# Reshaping a minibinder for 8-oxo-dGTP diphosphatase

The target was 8-oxo-dGTP diphosphatase from Desulfovibrionaceae.

Target sequence: MRVVPVVAGILWRGDRFLAVCRPEGKPRAGAWEFPGGKVEPGETPEEALARELGEELGVRPLTASLWREVRHDYPELSVALRFYHVTRFEGEPFPHEGHGLAWMTRTEALALPFLEADLELVADLPDRP

Starting binder: MSEEDEFELTDKEILELTRVIRELAVLYFEQGMSFDELMNILFERLKGKINPALIRRYGEKILKRHLEVYKKFYEEDGFREDAAFFR

Modelled complex:
Amino acid sequence: MRVVPVVAGILWRGDRFLAVCRPEGKPRAGAWEFPGGKVEPGETPEEALARELGEELGVRPLTASLWREVRHDYPELSVALRFYHVTRFEGEPFPHEGHGLAWMTRTEALALPFLEADLELVADLPDRP
Amino acid sequence: MSEEDEFELTDKEILELTRVIRELAVLYFEQGMSFDELMNILFERLKGKINPALIRRYGEKILKRHLEVYKKFYEEDGFREDAAFFR
């Protein structure tokens, strides 16, 4: 069974975290998610996290800690997701790939159309990292 | 600190509301149920768990938002693809 490693970062600023909304023209446009992407060959998960946050948002994570590992099995492959709390980072998030951006609380996020994989994680988020 | 605080949904209530709404969105697009029929189902399933006035106030907004986004998914023919790999 092939396993695809994926990383995502939950960027915190006080008691709010950053969520991103997929732009028009992309699959699942309008869905909310945490920023991230696939781990490339030759990368550690932490290297992939830094690269993806740089590409999507123009930020560099300085303090990141693994919070959850989740696996989703599909007929042809499995996805292994690693979610990191990112409590310190350089740069101001900017939608370099066209995502909507919002700093939100868990309460606000629970009412939004998040990707299925992310909704249960939103429900488990602490009030603060 | 004021009397207005008791008219808000808790996180558990919002989660439950959103879970049911996601199920109802499927019925809307696959079975052609009307918006009003979906709201009736939402009320019936949650009236013992959530204050009906709050279901009416918040549920309609949340349902509409989800239906608007899910319409795009159904137009893509790729609903419920493995979006965790997309970046």

All structures here were generated by a model, and all effects on binding were predicted from them rather than measured.

## Helix contacts and the C-terminal tail

The first design carried R19V+A84V+F86R, and predicted affinity fell. On binder helix 1, Arg19 had formed a salt bridge with target Glu120, which a short, uncharged valine could not replace. In the binder's tail, position 84 moved from target Leu81 to Tyr74, while Arg86 left target Arg22 and Pro27 to pair with Glu33. The lost bridge may have mattered, but the whole pose also shifted. The starting binder remained the incumbent, the best design so far and the base for further swaps.

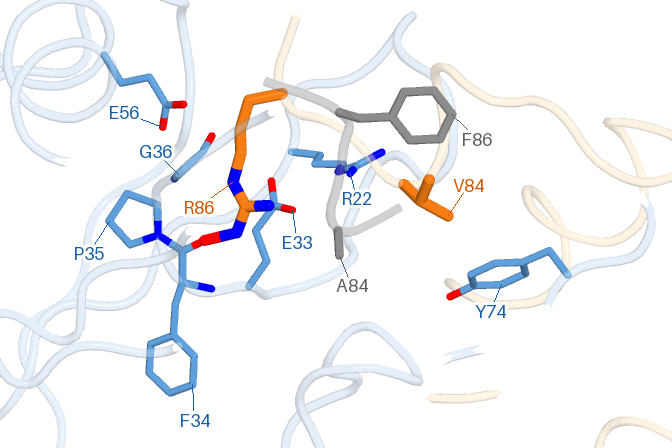
F86R and A84V near target Glu33 and Tyr74, with the old binder laid onto the new pose, old side chains gray, new ones orange and target residues blue. Only one of the repeated predictions is pictured each time, with dashes for its possible hydrogen bonds; some don't hold up in repeat predictions, and the text doesn't count them.

With I62L+R65Q+A84P, predicted affinity stayed about level. On binder helix 3, Leu62 rested against target Ala111 just as isoleucine had, whereas Gln65 lost arginine's contact with target Leu112 and Pro113. The tail's Pro84 traded target Leu81 for Tyr74. A new hydrogen bond from binder His66 to the backbone of target Ala111 may have offset the losses. The swaps were not kept.

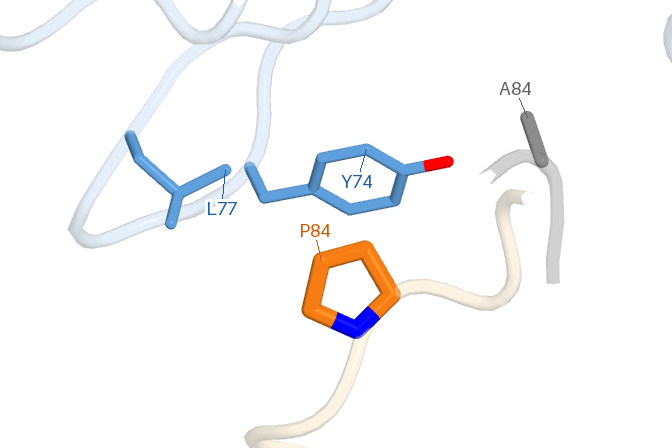
A84P beside target Tyr74 and Leu77, with the old binder laid onto the new pose.

The I14K+G78E design was expected to be a much weaker binder and was set aside. Binder Ile14 had lain against target Leu110 and Ala111, and the backbone of binder Gly78 had hydrogen-bonded to target Arg28. The variant could not be placed reliably, so its contacts were unknown. A charge facing a hydrophobic patch and the loss of glycine's flexibility were both plausible causes.

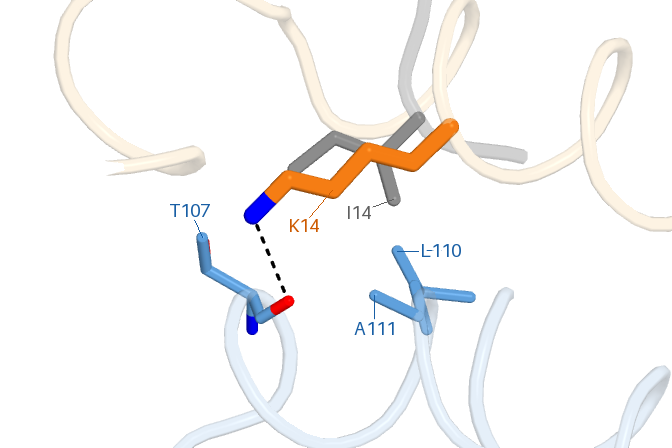
I14K with target Thr107, Leu110 and Ala111.

Predicted affinity fell steeply with D11E+V69Q, leaving the incumbent in place. Binder Glu11 preserved aspartate's salt bridge to target Arg106, its hydrogen bond to Thr107 and its packing against Leu110. Binder Gln69 touched target Gly30 and Pro113, as valine had. The contacts did not explain the fall, although a polar amide may suit that nonpolar spot less well than a compact valine.

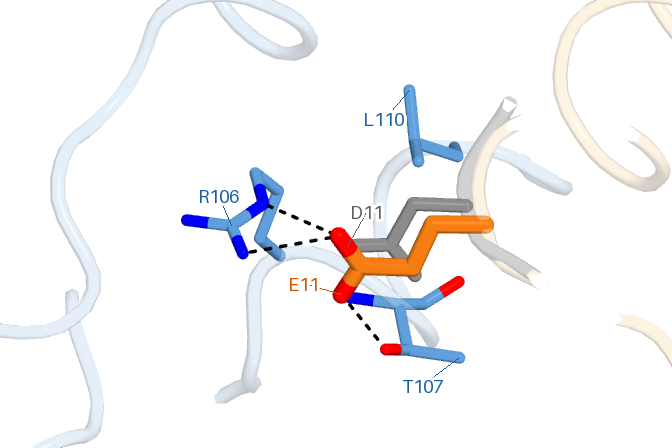
D11E among target Arg106, Thr107 and Leu110.

R22K+D82Y+R87K made little difference to predicted affinity and was not adopted. Binder Lys22 retained the hydrogen bond to the backbone of target Phe114, while Tyr82 only grazed target Tyr74, where aspartate had packed. At the binder's tip, Lys87 exchanged a salt bridge with target Glu33 for bridges with Glu56 and Glu97. This acidic region apparently offered a positive side chain alternative partners.

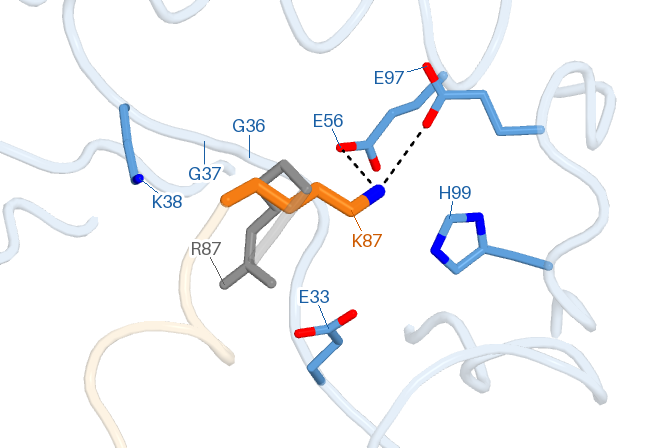
R87K with target Glu33, Lys38, Glu56 and Glu97.

## The target's Arg28 loop and Leu110 patch

D11I+F73E+R80Q lowered predicted affinity sharply, and the incumbent stood. No dependable pose emerged, so only the old contacts offered clues. Isoleucine could not reproduce the polar bonds from binder Asp11 to target Arg106 and Thr107. Glutamate removed the ring that binder Phe73 had laid against target Arg28 and Ala31. Binder Arg80 had only brushed target Arg28, making the other swaps the likelier causes.

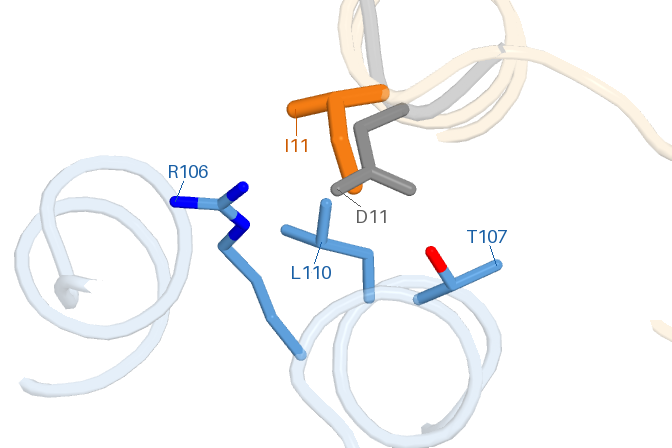
D11I beside target Arg106, Thr107 and Leu110.

R19D+F73M+R80K was also expected to give a far weaker binder and was dropped. Binder Asp19 lost the bridge to target Glu120, a residue its negative charge would tend to repel. Binder Met73 reached target Arg28 but no longer Ala31, and the backbone of Lys80 bonded to that same arginine. Binder Leu15 also lost target Leu119, and binder Thr18 its hydrogen bond to target Leu110, suggesting that helix 1 had loosened.

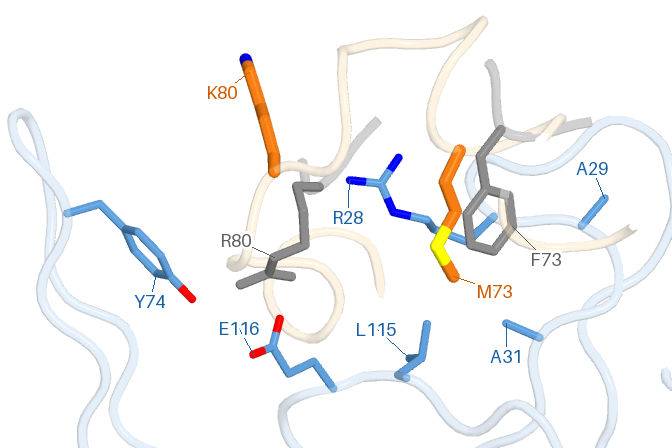
F73M and R80K near target Arg28, Ala29 and Ala31.

For L15I+D82N, predicted affinity fell a long way, and neither swap was kept. Binder Leu15 had spanned target Leu110, Leu119 and Ala123, but isoleucine, which branches closer to the backbone, reached only Leu110. The bridge from binder Arg19 to target Glu120 disappeared too. Since binder Asn82 still met target Tyr74, the changed shape at position 15 seemed the more likely cause.

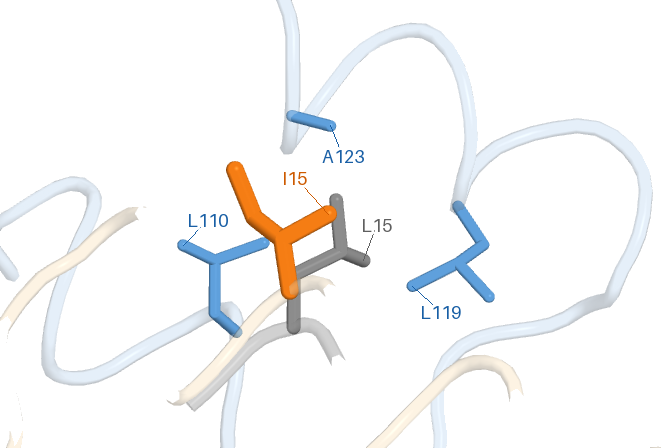
L15I facing target Leu110, Leu119 and Ala123.

## The tail and the middle of helix 1

The R22Q+R80N+F85Y design was expected to bind about as well as the incumbent, which stayed. Binder Gln22 gave up the hydrogen bond to target Phe114 and contact with Leu119, settling against Glu116. In the tail, Asn80 had no lasting partner, and Tyr85 skimmed target Val6 and Arg22 instead of resting on Lys38. The original contacts at these positions therefore looked dispensable.

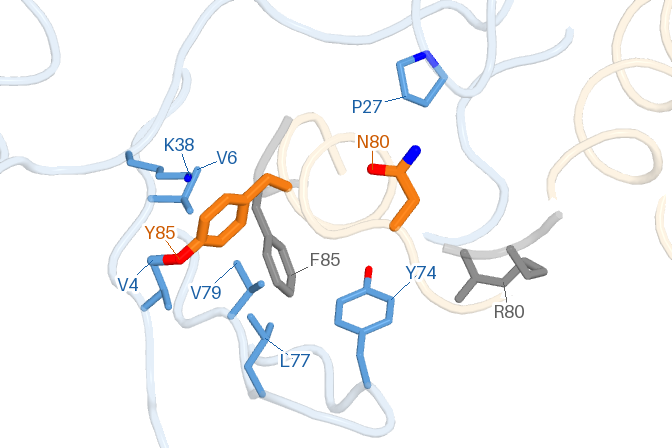
F85Y and R80N with target Val6, Pro27, Lys38 and Tyr74.

Predicted affinity declined with L15M+A84I, so the design was discarded. Binder Met15 held on to target Leu110 and Ala123 but missed Leu119. Binder Ile84 left target Leu81 for His72, Tyr74 and Ala117. Broader hydrophobic contact in the tail thus brought no net benefit in this pairing, though either swap could have caused the decline.

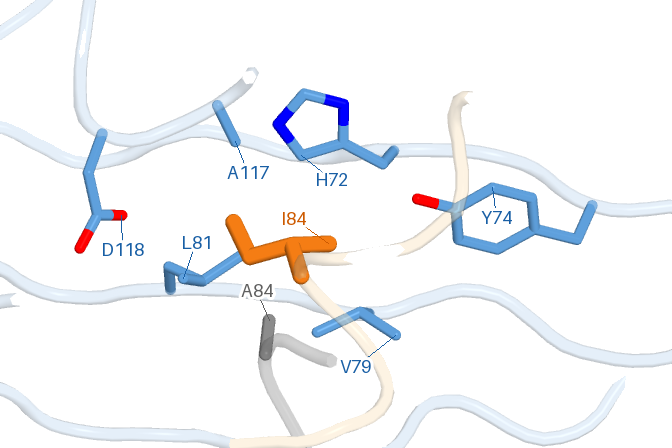
A84I among target His72, Tyr74, Leu81 and Ala117.

R80H+F85Y left predicted affinity essentially unchanged and was not carried forward. The backbone of binder His80 hydrogen-bonded to target Arg28, and Tyr85 leaned on the same residue in place of target Lys38. Meanwhile, binder Asp82 lost target Tyr74, and binder Phe86 lost its backbone bond to target Arg22. The tail seemed able to trade one arrangement for another of similar worth.

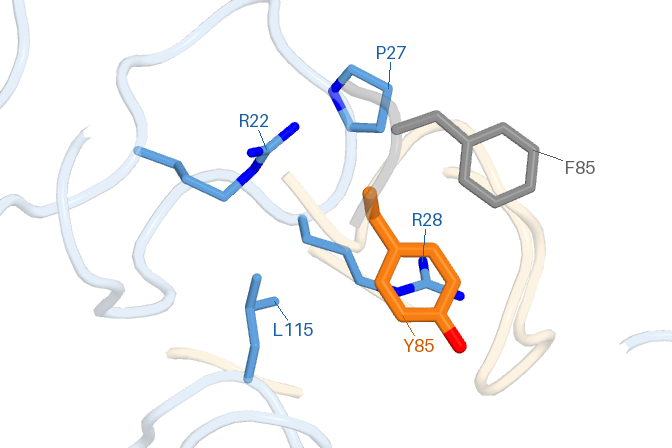
F85Y near target Arg22, Pro27 and Arg28, with the old binder laid onto the new pose.

With T18L+R22S, predicted affinity dropped heavily, and the incumbent held. Binder Thr18 and Arg22 had hydrogen-bonded to the target backbone at Leu110 and Phe114, respectively, and both had touched target Leu119. The variant's placement was too uncertain to read. Because position 22 had already accepted lysine and glutamine, suspicion fell on Leu18, which added bulk and lacked a hydroxyl. Serine might also have been too short at position 22.

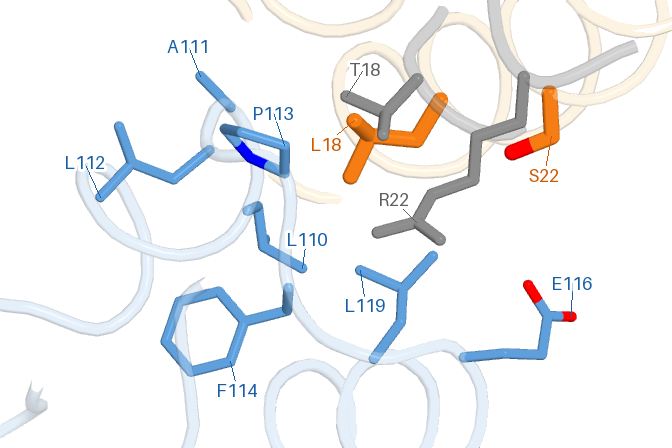
R22S and T18L near target Leu110, Phe114 and Leu119, with the variant laid onto the earlier pose.

## Where helix 3 meets the tail

With F73W+F85N, predicted affinity rose. Binder Trp73 kept phenylalanine's packing against target Arg28 and Ala31 and added a hydrogen bond to the backbone of Ala29, something tryptophan's ring NH allows. Binder Asn85 left target Lys38, lay against Arg28 and bonded through its backbone to target Arg22.

The tail rearranged as well: binder Ala83 gained target Tyr74 and Leu77, and binder Phe86 gained target His72 while releasing target Arg22. A ring that both packed and donated a hydrogen bond was an appealing explanation, but neither swap was tested alone. This design became the incumbent.

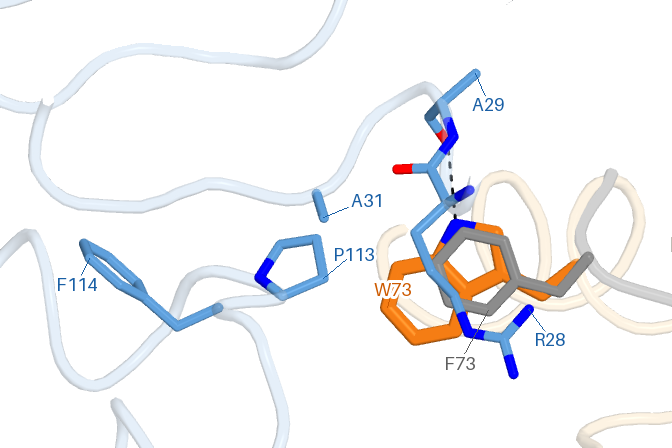
F73W beside target Arg28, Ala29 and Ala31.

Adding H66L+E76L+F86M produced what was expected to be a weaker binder, and these swaps were dropped. Binder Leu66 preserved histidine's contacts with target Leu112 and Pro113. Binder Leu76, however, lost glutamate's salt bridge and hydrogen bond to target Arg28, along with its contact with Pro27. Binder Met86 abandoned the ring's site among target His72, Tyr74, Leu81 and Ala117 for Val4, Lys38 and Val79. Either loss could have contributed, as could the changed chemistry at position 66.

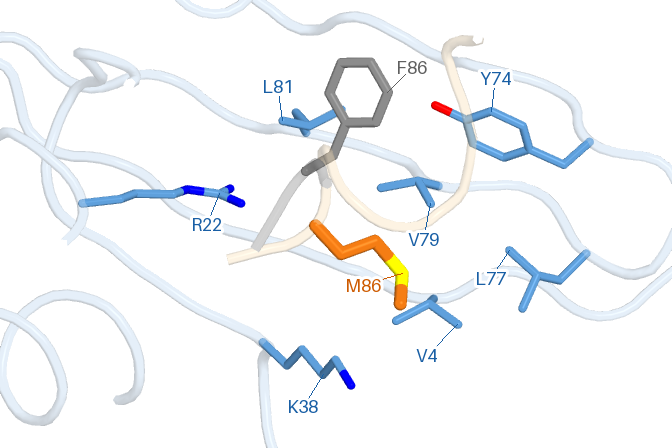
F86M with target Val4, Lys38, Tyr74 and Val79.

Predicted affinity held roughly steady with E76Q+F79K+F86Y, and the incumbent was retained. Binder Gln76 lost the bonds to target Arg28 and only brushed Glu24 and Ala29. Binder Lys79 found no stable partner, though phenylalanine had made little contact there, and Tyr86 moved to target Leu77 and Val79. Binder Glu81 no longer sat close to the like-charged target Glu116, which may have compensated. Neither Glu76 nor Phe86 appeared essential to the binder.

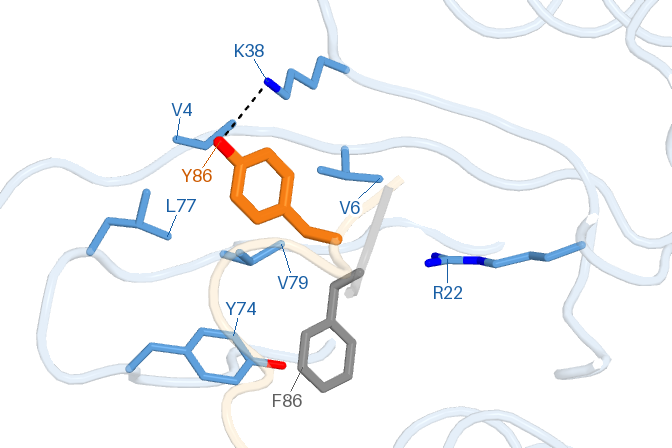
F86Y near target Tyr74, Leu77 and Val79.

## Helix 1 against target Leu119 and its neighbours

The L15Y+R22M+L38A design was expected to be a stronger binder and became the incumbent. Binder Tyr15 covered target Leu110, Leu119 and Ala123, as leucine had, but with a broader side chain. Binder Met22 gave up the hydrogen bond to target Phe114 and packed against Glu116 and Leu119. Position 38, on binder helix 2, had no consistent target contact before or after.

Binder Arg19 also gained a salt bridge to target Glu116. That bridge and the altered packing may have outweighed binder Thr18 losing target Leu119 and binder Arg87 approaching the like-charged target Arg22. The share of each swap could not be separated.

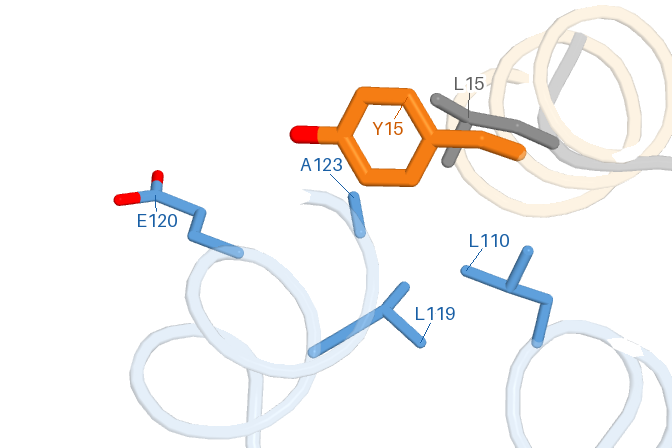
L15Y facing target Leu110, Leu119, Glu120 and Ala123.

Y15M+D77F+R80T brought a large fall in predicted affinity and was not kept. Binder Met15 retained tyrosine's partners and also touched target Glu120, while Thr80 kept the backbone bond to target Arg28. Binder Phe77 lost aspartate's salt bridge to target Arg28 and found nothing in its place, and binder Arg19 lost its bridge to target Glu116. The missing charge pairs offered a plausible explanation, though methionine may also have filled the patch less well than a ring.

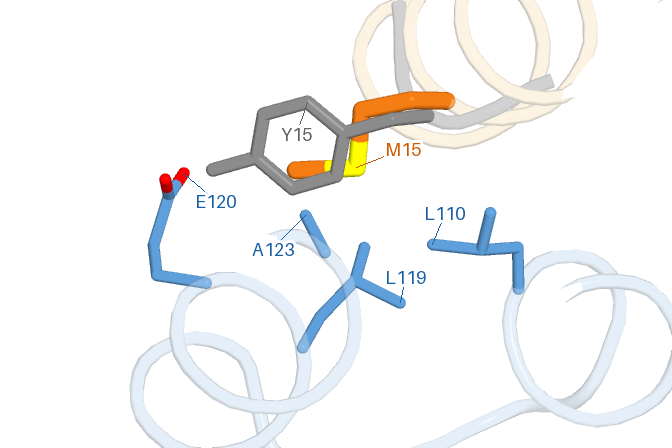
Y15M facing target Leu110, Leu119, Glu120 and Ala123.

## The whole interface

The best design combined F73W+F85N with L15Y+R22M+L38A. Its interface was modelled with confidence, and it was expected to be a much stronger binder than the starting sequence.

Final binder: MSEEDEFELTDKEIYELTRVIMELAVLYFEQGMSFDEAMNILFERLKGKINPALIRRYGEKILKRHLEVYKKWYEEDGFREDAANFR

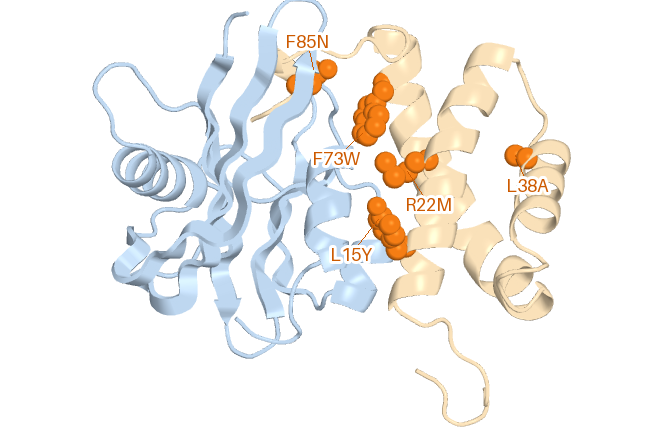
The final complex, with the target pale blue, the binder pale orange and the side chains changed by L15Y+R22M+L38A+F73W+F85N as orange spheres.

On binder helix 1, the predictions favored hydrophobic packing bordered by polar bonds. Ile14 and Tyr15 covered the target patch formed by Leu110, Ala111, Leu119 and Ala123. Around them, binder Asp11 paired with target Arg106, the small Thr18 bonded to the target backbone, and Arg19 paired with target Glu116 and Glu120. Position 22 accepted several long side chains, including methionine.

On binder helix 3, they favored keeping the compact, nonpolar Val69 against target Gly30 and Pro113, and an aromatic at position 73 against the target's Arg28 loop, with tryptophan adding a hydrogen bond. The tail was more forgiving. Its preferred version placed Asp77 and Asn85 at target Arg28, an aromatic at position 86, and a positive residue at position 87 among the target's acidic groups.

The swaps to avoid, all judged in combination with others, were those that put charge at binder position 14 or 78, removed Arg19 or Asp77, took the ring from position 73, replaced Asp11, Thr18 or Val69, or put isoleucine or methionine at position 15.